An arginine stands on a helix of the target, a bacterial transcriptional regulator of the AsnC family, with an aspartate one turn away and a strand running alongside. A mostly hydrophobic patch adjoins this charged pair, and a 91-residue minibinder is modelled across both. All structures and effects described here come from computation, and none has been tested by experiment.

Target sequence: MDKFDQAIIAELRKNARQSVSAIAEAVNLSRPAVTERIKKLEQTGTIRGYQVLLSESQKEGVSAYFEIRHQCARCADVVEIFKTLPEVQSCHGVSGDMDLLVFVKADSIQRLHQIRETLDAHADIVKIKTHVVMSEWL

Starting binder sequence: SHINRLIASYQGQIKYYIKEEDAKEALKVIKKLVAVAKYTPLPKQQKRNLKLFIFVQLNDAHEIIKALKRKERKINMKEHKKILDVFLNIP

The two are predicted to dock like this:
Amino acid sequence: MDKFDQAIIAELRKNARQSVSAIAEAVNLSRPAVTERIKKLEQTGTIRGYQVLLSESQKEGVSAYFEIRHQCARCADVVEIFKTLPEVQSCHGVSGDMDLLVFVKADSIQRLHQIRETLDAHADIVKIKTHVVMSEWL
Amino acid sequence: SHINRLIASYQGQIKYYIKEEDAKEALKVIKKLVAVAKYTPLPKQQKRNLKLFIFVQLNDAHEIIKALKRKERKINMKEHKKILDVFLNIP
Repeated sequence: MDKFDQAIIAELRKNARQSVSAIAEAVNLSRPAVTERIKKLEQTGTIRGYQVLLSESQKEGVSAYFEIRHQCARCADVVEIFKTLPEVQSCHGVSGDMDLLVFVKADSIQRLHQIRETLDAHADIVKIKTHVVMSEWL
Repeated sequence: SHINRLIASYQGQIKYYIKEEDAKEALKVIKKLVAVAKYTPLPKQQKRNLKLFIFVQLNDAHEIIKALKRKERKINMKEHKKILDVFLNIP
């Protein structure tokens, strides 16, 4: 990935909906060159996709982070639980006293509780710290 | 208003008892706050925010009870479950 690809990615981070013409002007390339480079970045998986960020008024349900401490020698068994839960958006191993940070979007508090109970029932999960999303600022 | 001051007072007490890892006293105040959420007419967004607050505090109390292990038989999950069941059934 060269400096032009990096510049294109930076422009997309600012505004993914700007025209190819605007990106081309910003990075000093022709429109066909920018189009080809974006297609290649998508094809190789360097750009994995795009998302729509919605306002709180358009969101329903509840979002939460679970910080999880486990006692497995390996995370693999605990991580398999999250693959069965479609509400799980991400699951990251983190530094510190807790082992995993899991982001969940559920349709209701009742469903979020069911997910927590599923995790709590696992013998290797020792602690679950819950953080609900109250506001999204960015 | 008087109800908003009462809610804030209960929230402060719950945060204090959770910080002190006193699940028994935290649950006593949580039960009162659940009753407010169930029986007091509140604006929709305020009721939602209050329910989210209660949910977190019940989860924190659950973790405190688990951490006490077998040493502290005076605190058990029956009271936690009773409060949680009432809370989860608030429309």

The charged pair is Arg116 and Asp120. Residues numbered above 100 always belong to the target, and lower numbers belong to the binder unless stated otherwise. The binder's third helix lays Leu52, Phe55 and Val56 on the patch around Ile109 and Val132, then brings Asn59, Asp60, His62, Glu63 and Lys66 to the charged pair and the strand. Its fourth helix adds Leu84, Phe87 and Leu88 near Ile109, Gln110 and His113. Each variant is made from and compared with the parent, the best design so far, which is initially the starting binder.

Asn59Asp comes out behind in the prediction. Asn59, midway along the third helix, lies against Arg116 and Thr130 and hydrogen-bonds to the threonine. Aspartate keeps that bond and adds a salt bridge to Arg116, but it fits less closely against Thr130, and Glu63 loses touch with Lys127. A third acid beside Asp60 and Glu63 may cost more than the bridge returns.

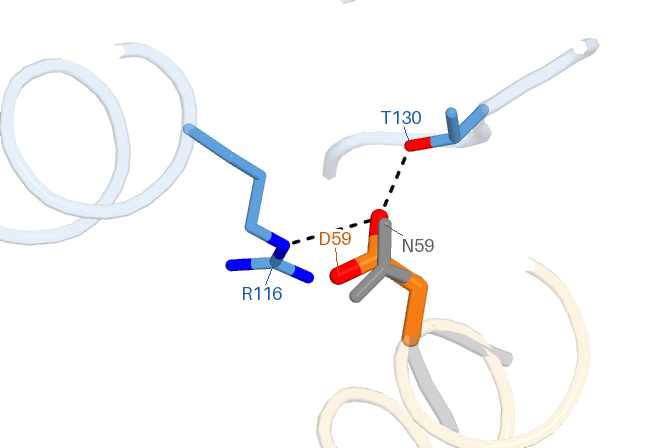
Asn59Asp beside the target's Arg116 and Thr130, with the old side chain gray, the new one orange and target residues blue. Only one of the repeated predictions is pictured each time, with dashes for its possible hydrogen bonds; the text goes by what most predictions agree on, which may be fewer bonds.

For Glu63Phe, the predicted effect is strongly negative. Glu63, a turn further along, forms a salt bridge with Arg116, lies along Lys127 and Ile128 and hydrogen-bonds to the Ile128 backbone, although it also sits near the like charge of Asp120. Phenylalanine touches all of these residues but can make neither polar bond, and Lys66 loses its hydrogen bond to the Val126 backbone. The ring probably covers polar groups without giving them a partner.

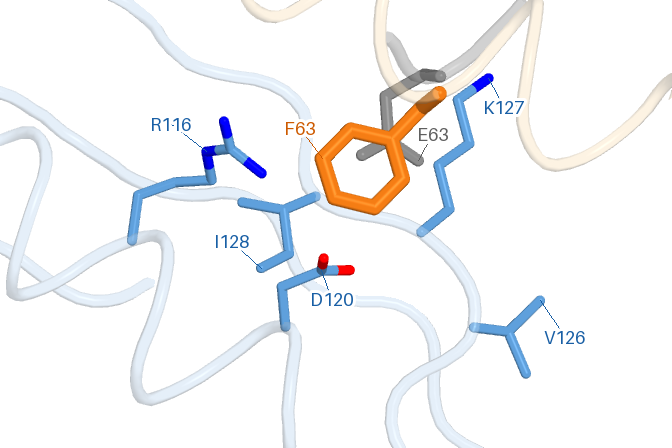
Glu63Phe among the target's Arg116, Asp120, Lys127 and Ile128.

Together, Phe55Ile, Val56Glu and Lys66Arg are expected to hurt. Phe55 spans Ile109, Leu112 and His113, whereas isoleucine reaches only Ile109. Glu56 still meets Val132, but puts a charge against a hydrophobic side chain. Arg66 keeps lysine's salt bridge to Asp120 and its bond to the Val126 backbone, adds one to the Ile125 backbone, and approaches the positive Arg116. Any of the edits could contribute to the loss.

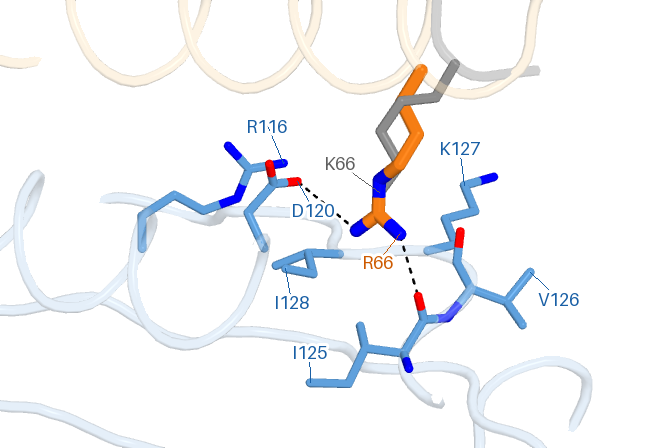
Lys66Arg near the target's Arg116, Asp120, Ile125 and Val126.

Glu63Asn falls behind the parent in the prediction. The shorter, neutral side chain hydrogen-bonds to Arg116 and the Ile128 backbone, but gives up the salt bridge and the close fit along the strand. Nearby, His62 loses its hydrogen bond to Arg116, and Lys66 its bond to Val126.

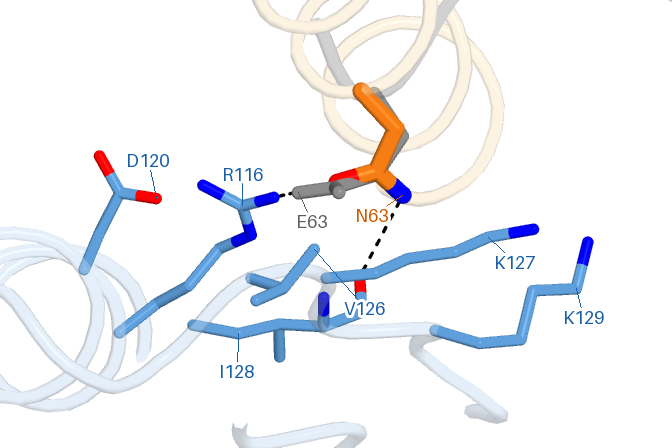
Glu63Asn with the target's Arg116, Asp120 and Ile128.

Leu84Ile makes no appreciable difference to the prediction, so the parent stays. Either side chain rests against His113 from the fourth helix, which suggests that this contact tolerates a change in branching.

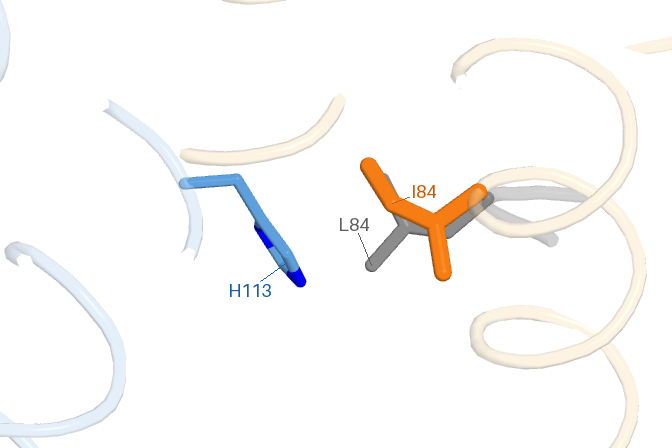
Leu84Ile next to the target's His113.

The predicted effect of Glu63Lys is negative. Lysine replaces glutamate's bonds with no lasting target contact, perhaps because Arg116 and Lys127 repel it. The loosening extends along the helix, as Asn49 leaves Met134, Lys51 leaves Ile109, and Asn59 no longer leans on Arg116.

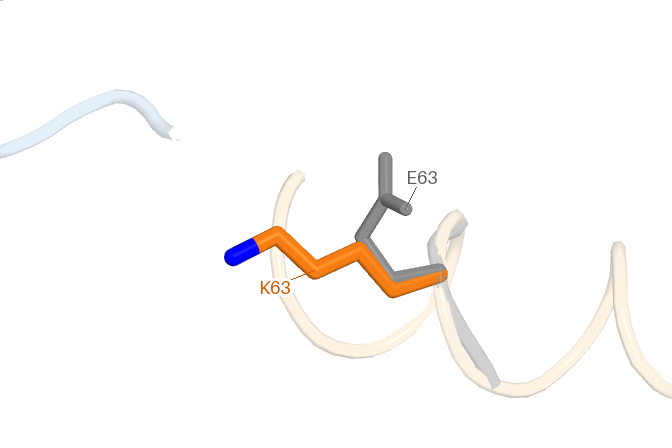
Glu63Lys, with the old binder overlaid on the new pose and no target residue near enough to be drawn.

Phe55Pro is expected to hurt badly. The variant cannot be placed on the target with confidence, so its contacts are unknown. Proline removes the ring that covers Ile109, Leu112 and His113, and because it lacks a backbone amide hydrogen it probably also distorts the main binding helix.

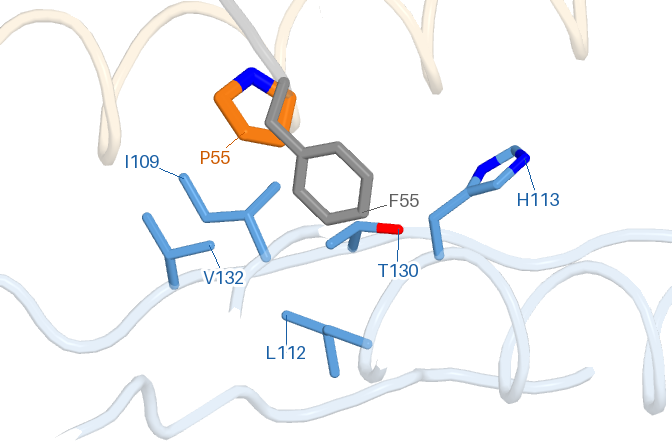
Phe55Pro overlaid on the parent's pose, near the target's Ile109, Leu112 and His113.

A variant with Leu52Met, Val56Leu and Lys66Arg comes out far behind in the prediction. It too has no reliable modelled position. In the parent, Leu52 nestles among the target's Val62, Ile109, Val132 and Met134, with Val56 beside it on Val132. Longer side chains may fit poorly there. Arg66 has already appeared in a variant that stays docked, which casts suspicion on the other two edits without isolating either.

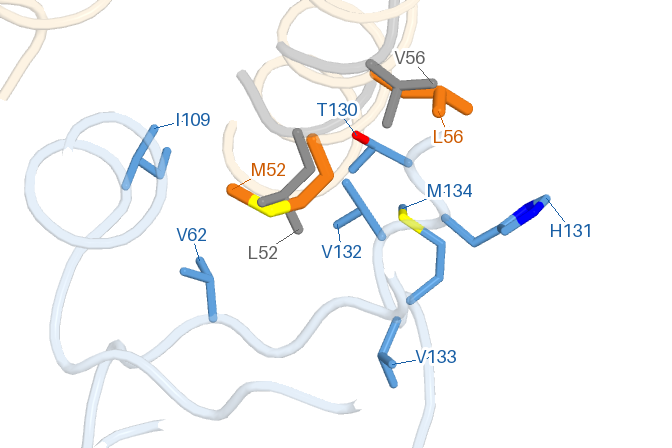
Leu52Met and Val56Leu by the target's Val62, Ile109, Val132 and Met134.

Leu88Asp has a negative predicted effect. Near the end of the fourth helix, Leu88 lies against Gln110 and His113, and its backbone hydrogen-bonds to Gln110. Aspartate only grazes these residues, and His62 loses its bond to Arg116. A short, charged side chain seems a poor substitute for leucine's nonpolar surface.

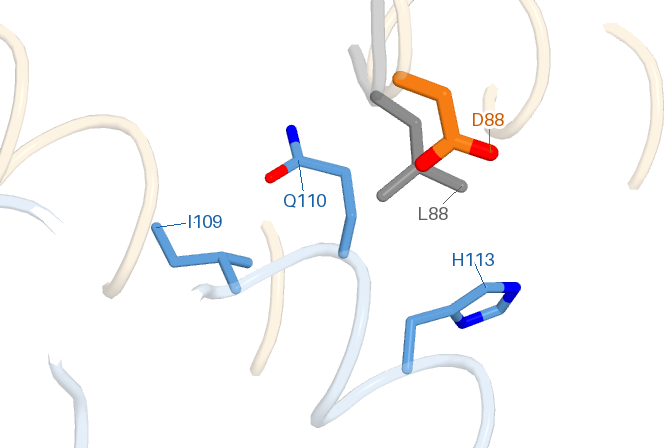
Leu88Asp facing the target's Gln110 and His113.

With Glu63Trp, the binder comes out behind in the prediction. Tryptophan spreads over Asp120, Val126, Lys127 and Ile128 and keeps a hydrogen bond to the Ile128 backbone, while Asn59 gains one to Arg116. However, residue 63 no longer engages Arg116, and Lys66 loses its bond to Val126. Broad coverage does not appear to pay in this polar corner.

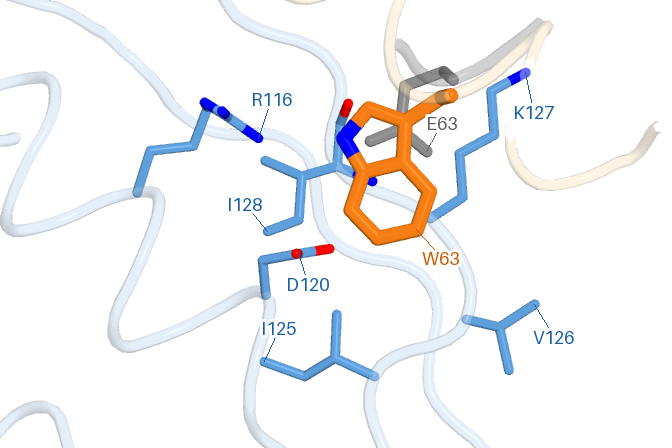
Glu63Trp alongside the target's Asp120, Val126, Lys127 and Ile128.

The combination of Asn49Phe, Asn59Tyr and Glu63Tyr is expected to hurt. Phe49 touches Met134 as asparagine does. Tyr59 abandons Thr130 for a hydrogen bond to His113, and Tyr63 bonds to Asp120 instead of Arg116 and the Ile128 backbone. His62, lying between the two tyrosines, loses its hold on both Arg116 and Asp120. The rings may crowd it out, though no single edit can be blamed.

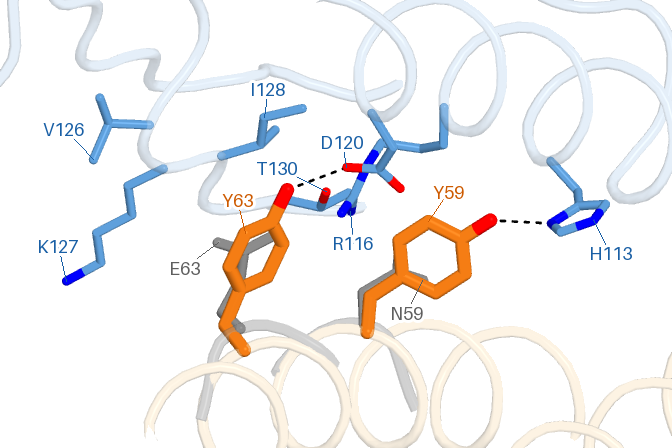
Glu63Tyr and Asn59Tyr around the target's His113, Arg116, Asp120 and Thr130.

For Glu63Gln, the predicted effect is negative. Glutamine has nearly the shape of glutamate and still touches Ile128 and bonds to its backbone. It loses Arg116 and Lys127, however, and Lys66 again lets go of Val126. A side chain of this length seems to benefit from a negative charge here.

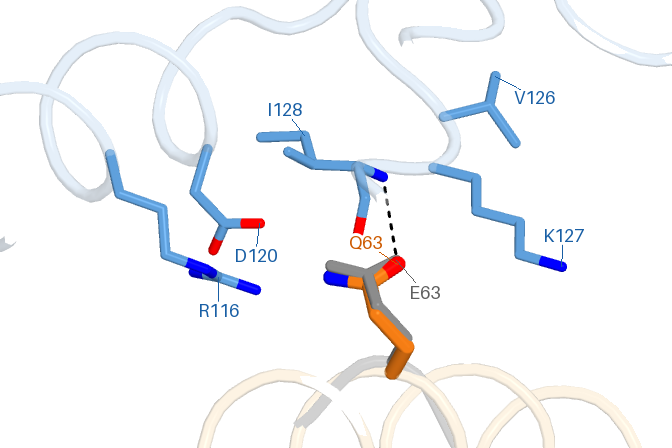
Glu63Gln between the target's Arg116 and Ile128.

Glu63Ala, Leu84Met and Leu88Val together come out about level in the prediction, and are not kept. Met84 and Val88 preserve the side-chain contacts of the leucines, though the backbone bond to Gln110 goes. Ala63 makes no stable contact, and the hydrogen bonds from His62 to Asp120 and from Lys66 to Val126 disappear. Either a small residue at 63 costs little or the other edits compensate.

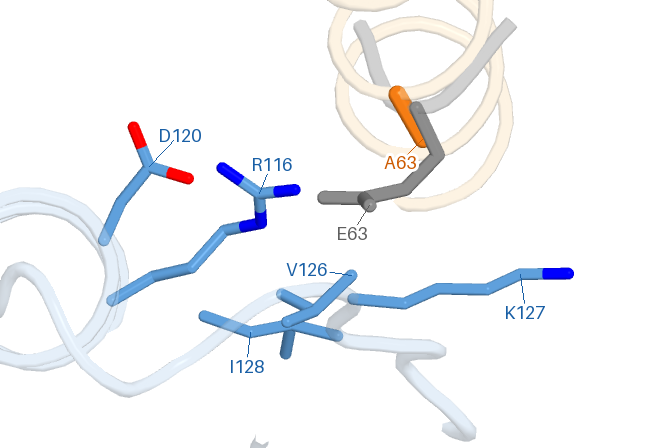
Glu63Ala near the target's Arg116, Asp120 and Ile128.

Glu63Ser comes out ahead in the prediction and becomes the parent. Serine trades the salt bridge and strand contacts for a hydrogen bond to Arg116. The Asn59 backbone also bonds to Arg116 and Lys66 settles against Asp120, while the His62 bond to Asp120 and the Lys66 bond to Val126 are lost. Asparagine likewise bonds to Arg116 and removes the charge near Asp120, yet fares worse, so serine's small size may be what matters. The contacts do not settle this.

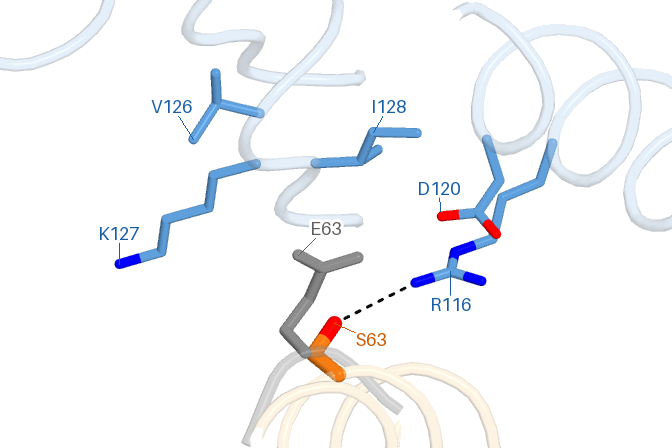
Glu63Ser with the target's Arg116 and Asp120.

Applied to the serine parent, Phe55Tyr, Ser63Glu and Glu79Lys have a positive predicted effect, and all three are carried forward. Tyr55 covers Ile109, Leu112 and His113 just as phenylalanine does, with no hydrogen bond to the target evident for its hydroxyl. Glu63 regains its salt bridge and strand contacts. Position 79, on the fourth helix, has no persistent target contact with either side chain. Elsewhere Lys51 leaves Ile109, Lys66 moves nearer Arg116, and the contacts gained with serine go. None of this clearly explains the improvement.

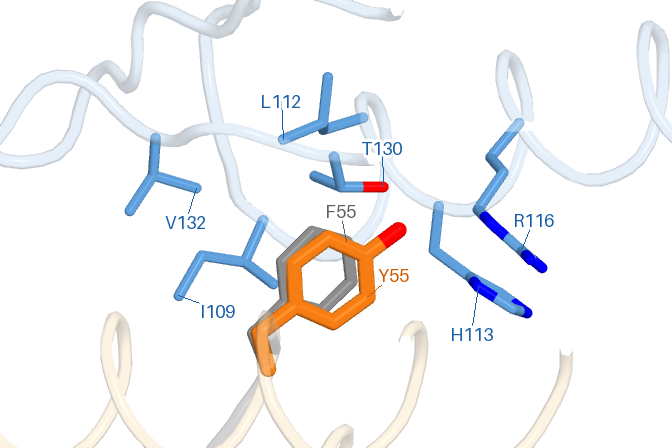
Phe55Tyr against the target's Ile109, Leu112 and His113.

Tyr55His is expected to hurt, and is not kept. Histidine still meets Ile109 and Leu112 but loses His113, and Lys51 returns to Ile109. The smaller, more polar ring probably covers this patch less well.

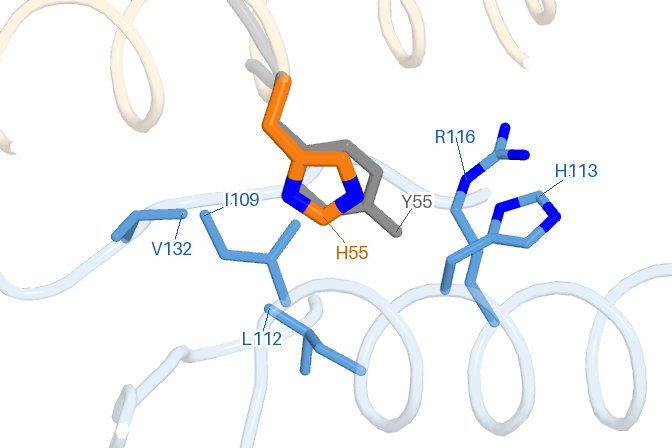
Tyr55His near the target's Ile109, Leu112 and His113.

The best design overall is the one made by Phe55Tyr, Ser63Glu and Glu79Lys. It comes out far ahead of the starting binder in the prediction, with a confidently modelled interface. Since position 63 is back to glutamate, only Phe55Tyr and Glu79Lys distinguish it from the start, and no variant separates their contributions.

Final binder sequence: SHINRLIASYQGQIKYYIKEEDAKEALKVIKKLVAVAKYTPLPKQQKRNLKLFIYVQLNDAHEIIKALKRKERKINMKKHKKILDVFLNIP

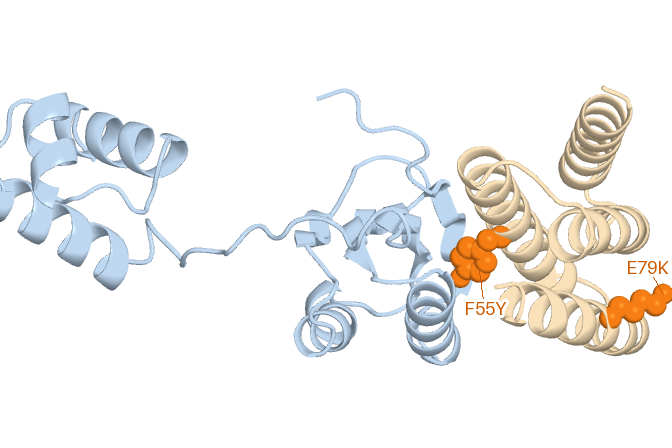
The whole final complex, with the target pale blue, the binder pale orange and the side chains that differ from the start as orange spheres.

On the hydrophobic patch, the predictions favor Leu52 and Val56 against Val132 and its neighbors, and a tyrosine or phenylalanine at 55 that spans Ile109, Leu112 and His113. Proline and histidine at 55 are disfavored, as are the tested combinations that alter 52 or 56. On the fourth helix they favor nonpolar side chains, with some freedom at 84 and no aspartate at 88.

Around Arg116, they favor neutral asparagine over aspartate at 59, and at 63 either a small serine or a glutamate that reaches both the arginine and the Ile128 backbone. Aromatic rings, lysine and the amides are best avoided at 63. The best design also retains His62 on Arg116, Lys66 on Asp120, Asp60 on Lys129 and Arg48 on the backbone of the target's Lys59 and Gly61, although none of these is tested alone.